Mutating a nanobody against a helical face of an archaeal copper-binding protein

A leucine with three small side chains for neighbours marks the helical face studied here, where nonpolar residues lie among arginines and acids. The target is a four-helix bundle copper-binding protein from a Euryarchaeota archaeon, and the binder is a nanobody, numbered sequentially along its chain. Every structure described, and every gain, loss or lack of effect, is a computed estimate rather than a measurement.

Target sequence: MNEAQRTDRENLIDRCIQDCRICHSVCVATLSHCLRMGGEHADERHIIALQDCADLCKLSEDALIRSSDMMERICRLCGDVCISCAESCESFKDDRSMALCAETCRTCADSCRKLSRASEAYGSRLTSFS

Starting nanobody: QVQLQESGGGLVQAGGSLRLSCVASGRTDATDNMVWFRQAPGKERKFVAAIILGATRYAESVKGRFTISRDNAKNTVHLQMNSLKPEDTAVYYCHSLDFDEGEFYWGKGTQVTVSS

Predicted complex (target, then binder):
Amino acid sequence: MNEAQRTDRENLIDRCIQDCRICHSVCVATLSHCLRMGGEHADERHIIALQDCADLCKLSEDALIRSSDMMERICRLCGDVCISCAESCESFKDDRSMALCAETCRTCADSCRKLSRASEAYGSRLTSFS
Amino acid sequence: QVQLQESGGGLVQAGGSLRLSCVASGRTDATDNMVWFRQAPGKERKFVAAIILGATRYAESVKGRFTISRDNAKNTVHLQMNSLKPEDTAVYYCHSLDFDEGEFYWGKGTQVTVSS
């Protein structure tokens, strides 16, 4: 393979950056939507789940862009937070915005977990830092 | 305000194709962030496909069969649906997302029926 071609890992990182950026934006918009709806949509636990997901997605995007040594750990936590947020959104059966947010969060979680799982598949290499 | 109108639905045999369109009016950027959802009778609405922030997304159940595309000149987003299955029978809705205002706009839907 030529040096000019991107690696599978670089492609995973690029996809994860994009998914985190999208998820952050959707979670922030969904938070605004939920506050306008009131009632169950503005339940404190649900709002916190949306805010936590938005925050972790932005943190993950930034860490990935700068190639932080912490990026895989941050993305693992981001994946977990995204799943929790998706579950919270899925409890709303007739809200199209919640359905979008849930699917966006699950896609982002999948990207974050693929990045972490790729590291785990090559785990011995990661433990041999010089 | 943004108004959305879906079209292109209908009755088709399994294995066939349909092309849905969602025409937006009111703002020239209304198709920047667009999502297709569907709702089968007696079931919850489910995500189908989206163009959000320049990236396309698909539900696992439609990957490889459906393609979303945008025609900014006509303020229109299309959903090309190939290899249709009876499970794809639903009312299909398009949505526009305005991230700057936190506003969501919905169409009235178009029926897709896939017969065996």

Mutations always refer to the nanobody. Each mutant is built on and compared with the current lead, which at first is the starting design.

The first mutation, F104G, removes a CDR3 ring that rests on target A29 and S97. It is predicted to impair binding. The mutant cannot be placed reliably on the target, probably because glycine leaves these small residues uncovered and also loosens the loop.

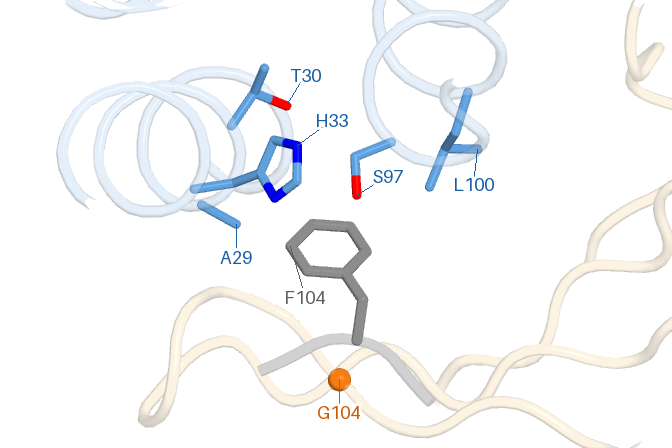
F104G near target A29, T30, H33, S97 and L100, with the old side chain gray, the new one orange and target residues blue, as in all close-ups. The close-ups each come from a single predicted structure, whose polar contacts are dashed; only those that persist from model to model count as bonds in the text.

A59F enlarges a CDR2 alanine that has no consistent contact with the target. The mutant is expected to be a weaker binder. Its position on the target is uncertain, and there is no lost contact to explain the result.

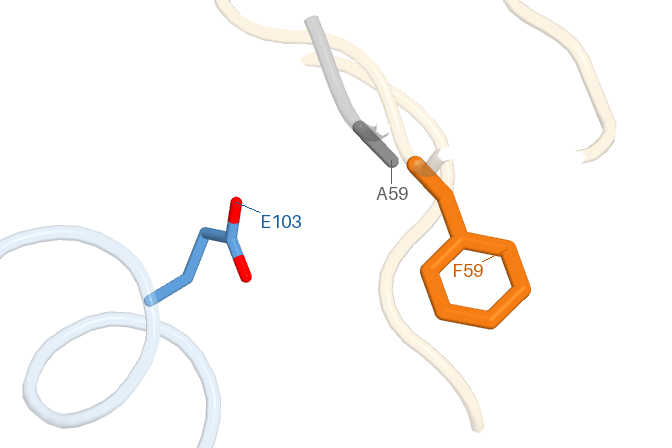
A59F, shown with target E103.

In CDR3, F99Q replaces a phenylalanine lying across target S25, V26 and A29. The mutation is predicted to be damaging, and no dependable binding mode emerges. A flexible, polar amide is presumably a poor substitute for a flat ring on this largely nonpolar patch.

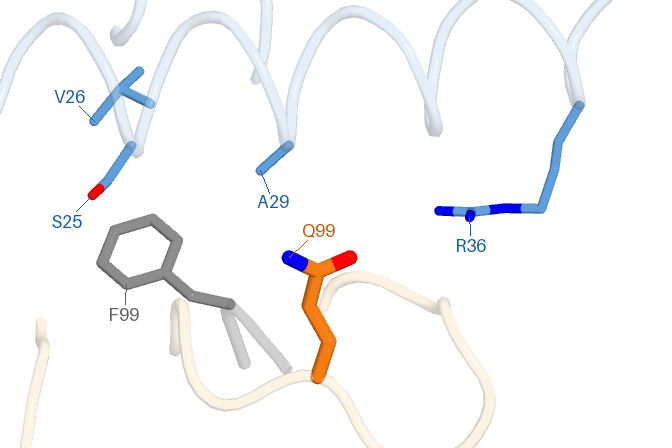
F99Q laid onto the lead's pose, with target S25, V26, A29 and R36.

G102Y/F104R alters a CDR3 glycine whose backbone hydrogen-bonds to target R36, along with the ring on target A29 and S97. Together they are predicted to impair binding, and the complex is poorly defined. Tyrosine may distort the loop, or arginine may put charge where a ring fits better, but the effects cannot be separated.

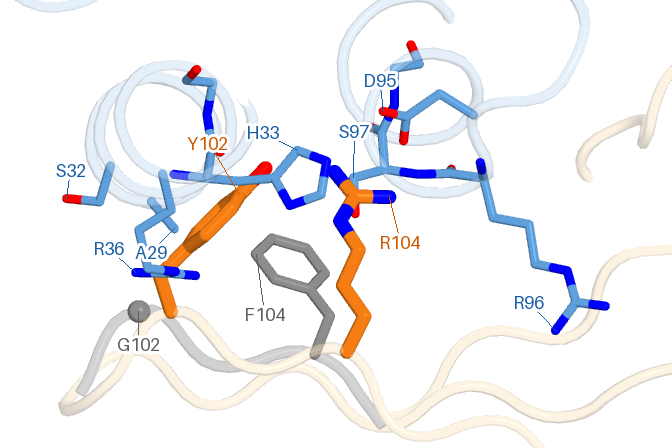
G102Y/F104R laid onto the lead's pose, with target residues including A29, H33, R36 and S97.

A55V adds two methyl groups to a CDR2 alanine touching target Q18. This is predicted to be advantageous. Valine keeps that contact and also reaches target I22, which likely buries more nonpolar surface. The mutant becomes the current lead.

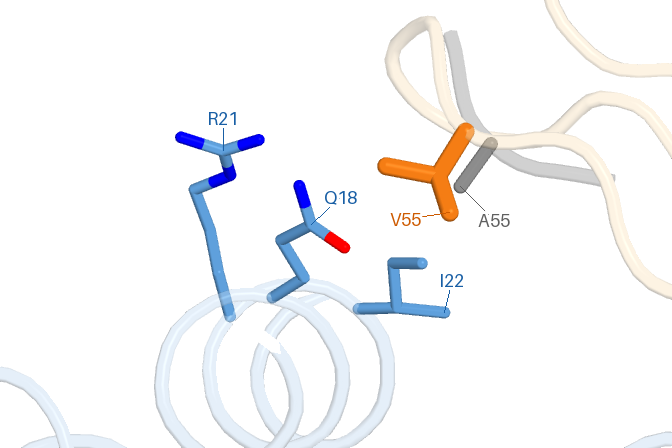
A55V beside target Q18, R21 and I22.

In this lead, nanobody R57 in CDR2 forms a salt bridge with target D19 and leans on T107. Exchanging it for leucine, R57L, is expected to give a weaker binder. Leucine touches target I22 instead, and elsewhere nanobody F37 gains target A99 while nanobody E103 loses its salt bridge to target R36. The added nonpolar contact apparently does not repay the lost charge pairs.

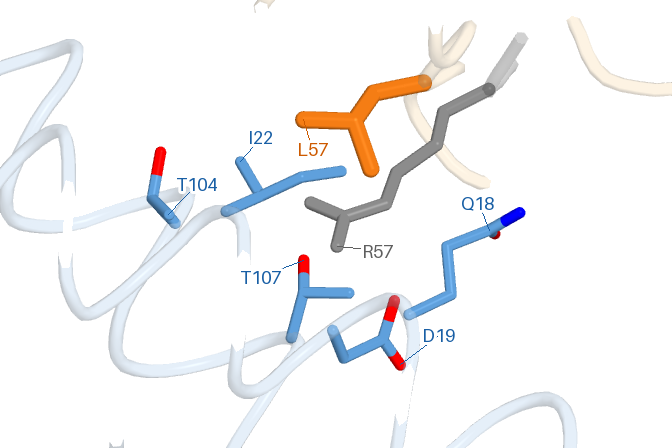
R57L with target Q18, D19, I22, T104 and T107.

R57P/F104W changes the same arginine and the CDR3 ring, which now covers target A29, T30, H33 and S97. The pair is predicted to be severely damaging, with no credible placement on the target. Proline cannot pair with D19 and may strain the backbone, while tryptophan may be too large, though neither can be blamed individually.

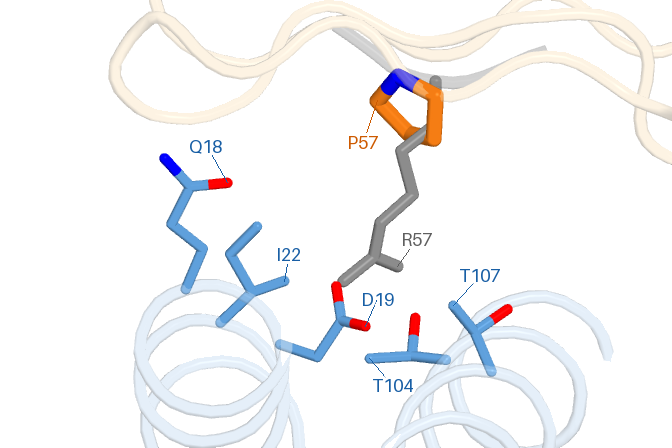
R57P laid onto the lead's pose, with target Q18, D19, I22, T104 and T107.

V55K puts lysine in place of the valine against target Q18 and I22. A much weaker binder is expected, and its orientation is unresolved. A long, charged side chain probably suits I22 poorly, and the nearby target R15 and R21 may repel it.

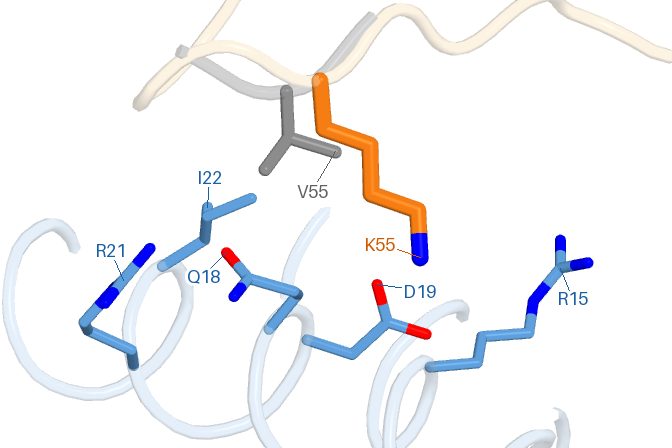
V55K among target R15, Q18, D19, R21 and I22.

With R57M, the arginine that engages target D19 and T107 becomes methionine. This is predicted to impair binding. Like leucine, methionine settles on target I22, suggesting that length and flexibility cannot stand in for the positive charge.

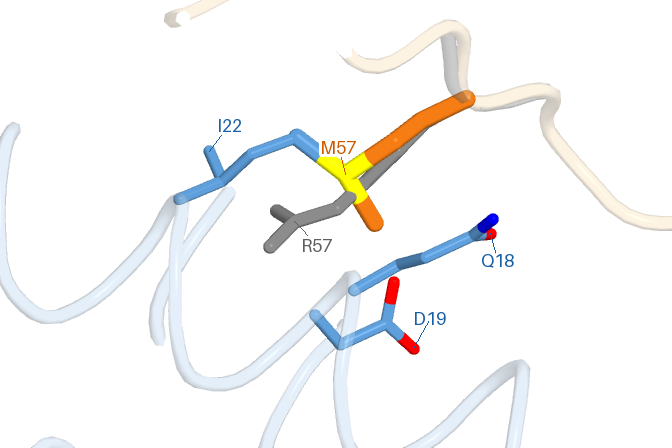
R57M with target Q18, D19 and I22, the lead laid onto the mutant's pose.

R57T puts a short, polar residue at the same position opposite target D19 and T107. The mutation is predicted to be highly damaging and leaves no trustworthy complex. Threonine lacks the charge and may also be too short for the fallback contact with I22 that leucine and methionine make.

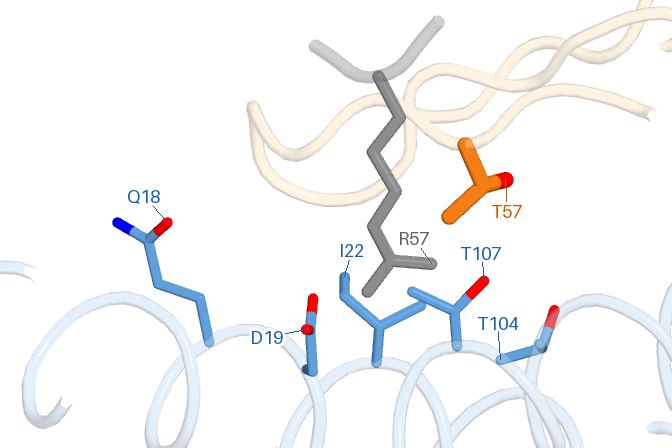
R57T with target Q18, D19, I22, T104 and T107.

E103Y replaces the nanobody's CDR3 glutamate, which is salt-bridged to target R36. It is predicted to be tolerated, with essentially no change. Tyrosine lies against the same arginine, so ring packing may offset the lost ion pair. The current lead, carrying only A55V, is retained.

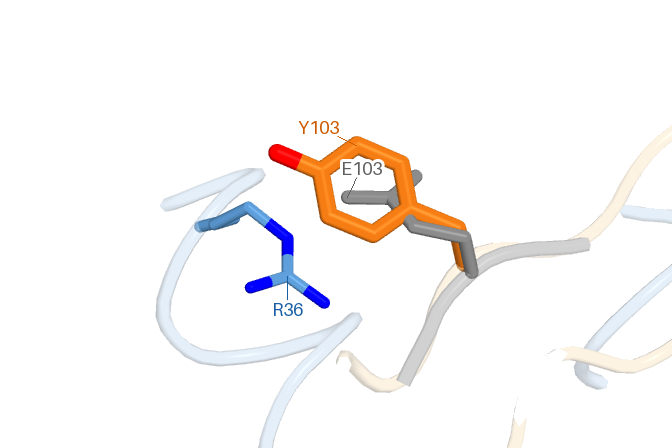
Nanobody mutation E103Y beside target R36.

H95Q, at the base of CDR3, replaces a histidine in contact with target L100. The mutant is expected to be a stronger binder. Glutamine only grazes target R96, S97 and L100, but nanobody F37 gains target A99 and nanobody E44 pairs with target K93, although nanobody R57 nears the like-charged target R15. The glutamine's own contacts do not explain the gain, which may reflect a small reseating of the nanobody. H95Q is carried forward.

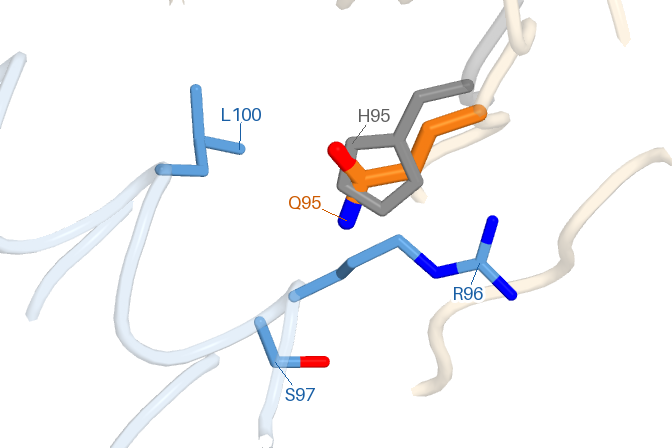
H95Q with target R96, S97 and L100.

V35W greatly enlarges a CDR1 valine that touches target L100. It is predicted to improve binding. Tryptophan spans target V26 and L100, plausibly filling space between two helices. Nanobody Q95 now hydrogen-bonds to the backbone of target R96, and nanobody L97 meets target V26 and A29, while the F37–A99, E44–K93 and V55–I22 contacts (nanobody residue first) lapse. V35W joins the current lead.

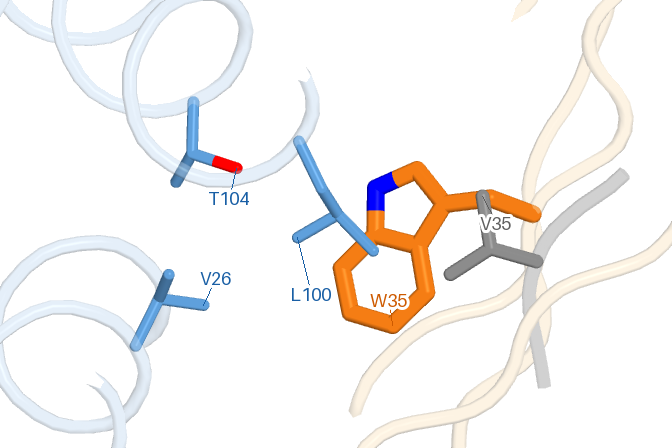
V35W with target V26, L100 and T104.

L97I moves the branch point of the CDR3 leucine lying on target V26 and A29. The change is predicted to be advantageous. Isoleucine contacts target V26 and L100, perhaps fitting better beside the tryptophan. Nanobody V55 regains target I22 and nanobody R57 hydrogen-bonds to target Q18, whereas nanobody F104 loses contact with target L100 and nanobody K63 approaches the like-charged target R15. This mutation is also kept.

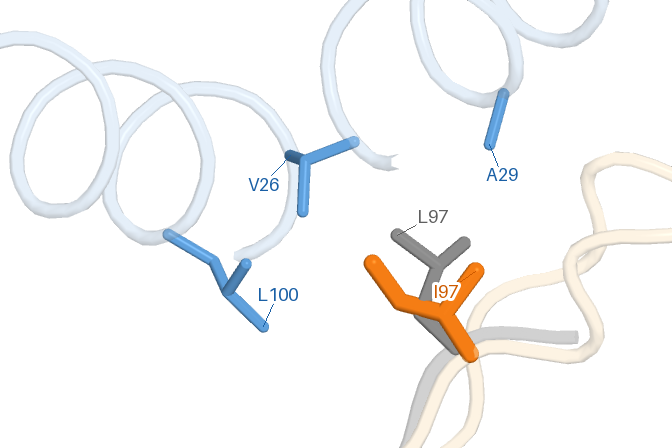
L97I with target V26, A29 and L100.

L53W/E103L replaces a CDR2 leucine on target R21 and I22 and the CDR3 glutamate paired with target R36. The double mutant is expected to be a stronger binder. Tryptophan keeps both contacts and extends to target S25, while the new leucine hardly reaches R36. Nanobody F37 and F104 gain target A99 and A29 respectively, and nanobody K63 leaves target R15. Broader aromatic cover could explain the gain, but neither mutation is tested alone. Both are adopted.

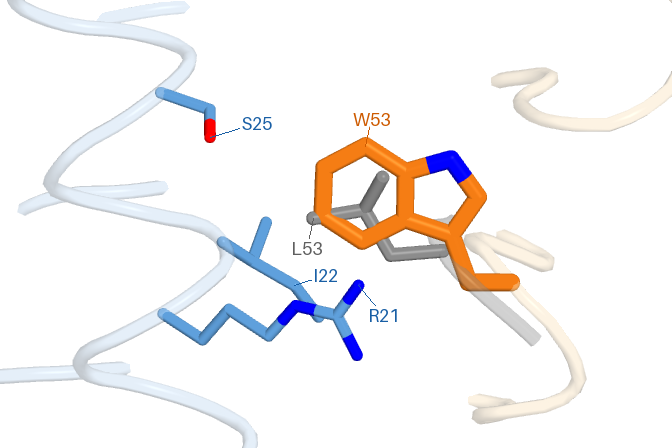
L53W with target R21, I22 and S25.

The best design overall is therefore V35W/L53W/A55V/H95Q/L97I/E103L. It is predicted to bind far more strongly than the starting nanobody, and its interface is modelled with confidence.

Its sequence is: QVQLQESGGGLVQAGGSLRLSCVASGRTDATDNMWWFRQAPGKERKFVAAIIWGVTRYAESVKGRFTISRDNAKNTVHLQMNSLKPEDTAVYYCQSIDFDEGLFYWGKGTQVTVSS

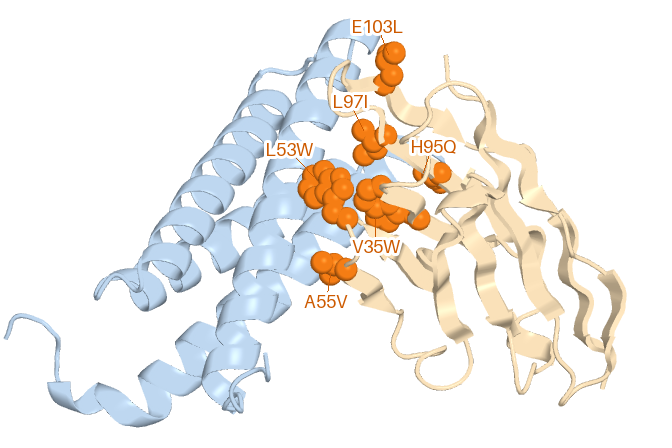
The whole final complex, with the target pale blue, the nanobody pale orange and side chains that differ from the start as orange spheres.

Against this target, the predictions favor broad nonpolar cover of I22, V26, A29 and L100. In the nanobody, that means tryptophan at 35 and isoleucine at 97 over target V26 and L100, and phenylalanines at 99 and 104 flanking target A29. Target I22 suits a compact valine at nanobody position 55, and accepts tryptophan at 53, though that is tested only in a pair.

The favored polar contacts are nanobody R57 with target D19 and Q18, nanobody Q95 with the backbone of target R96, and the CDR3 backbone at 101 and 102 with target R36. The salt bridge from nanobody position 103 appears dispensable. The predictions argue against removing the arginine at 57, putting lysine at 55 or phenylalanine at 59, and exchanging the CDR3 rings for small or polar residues.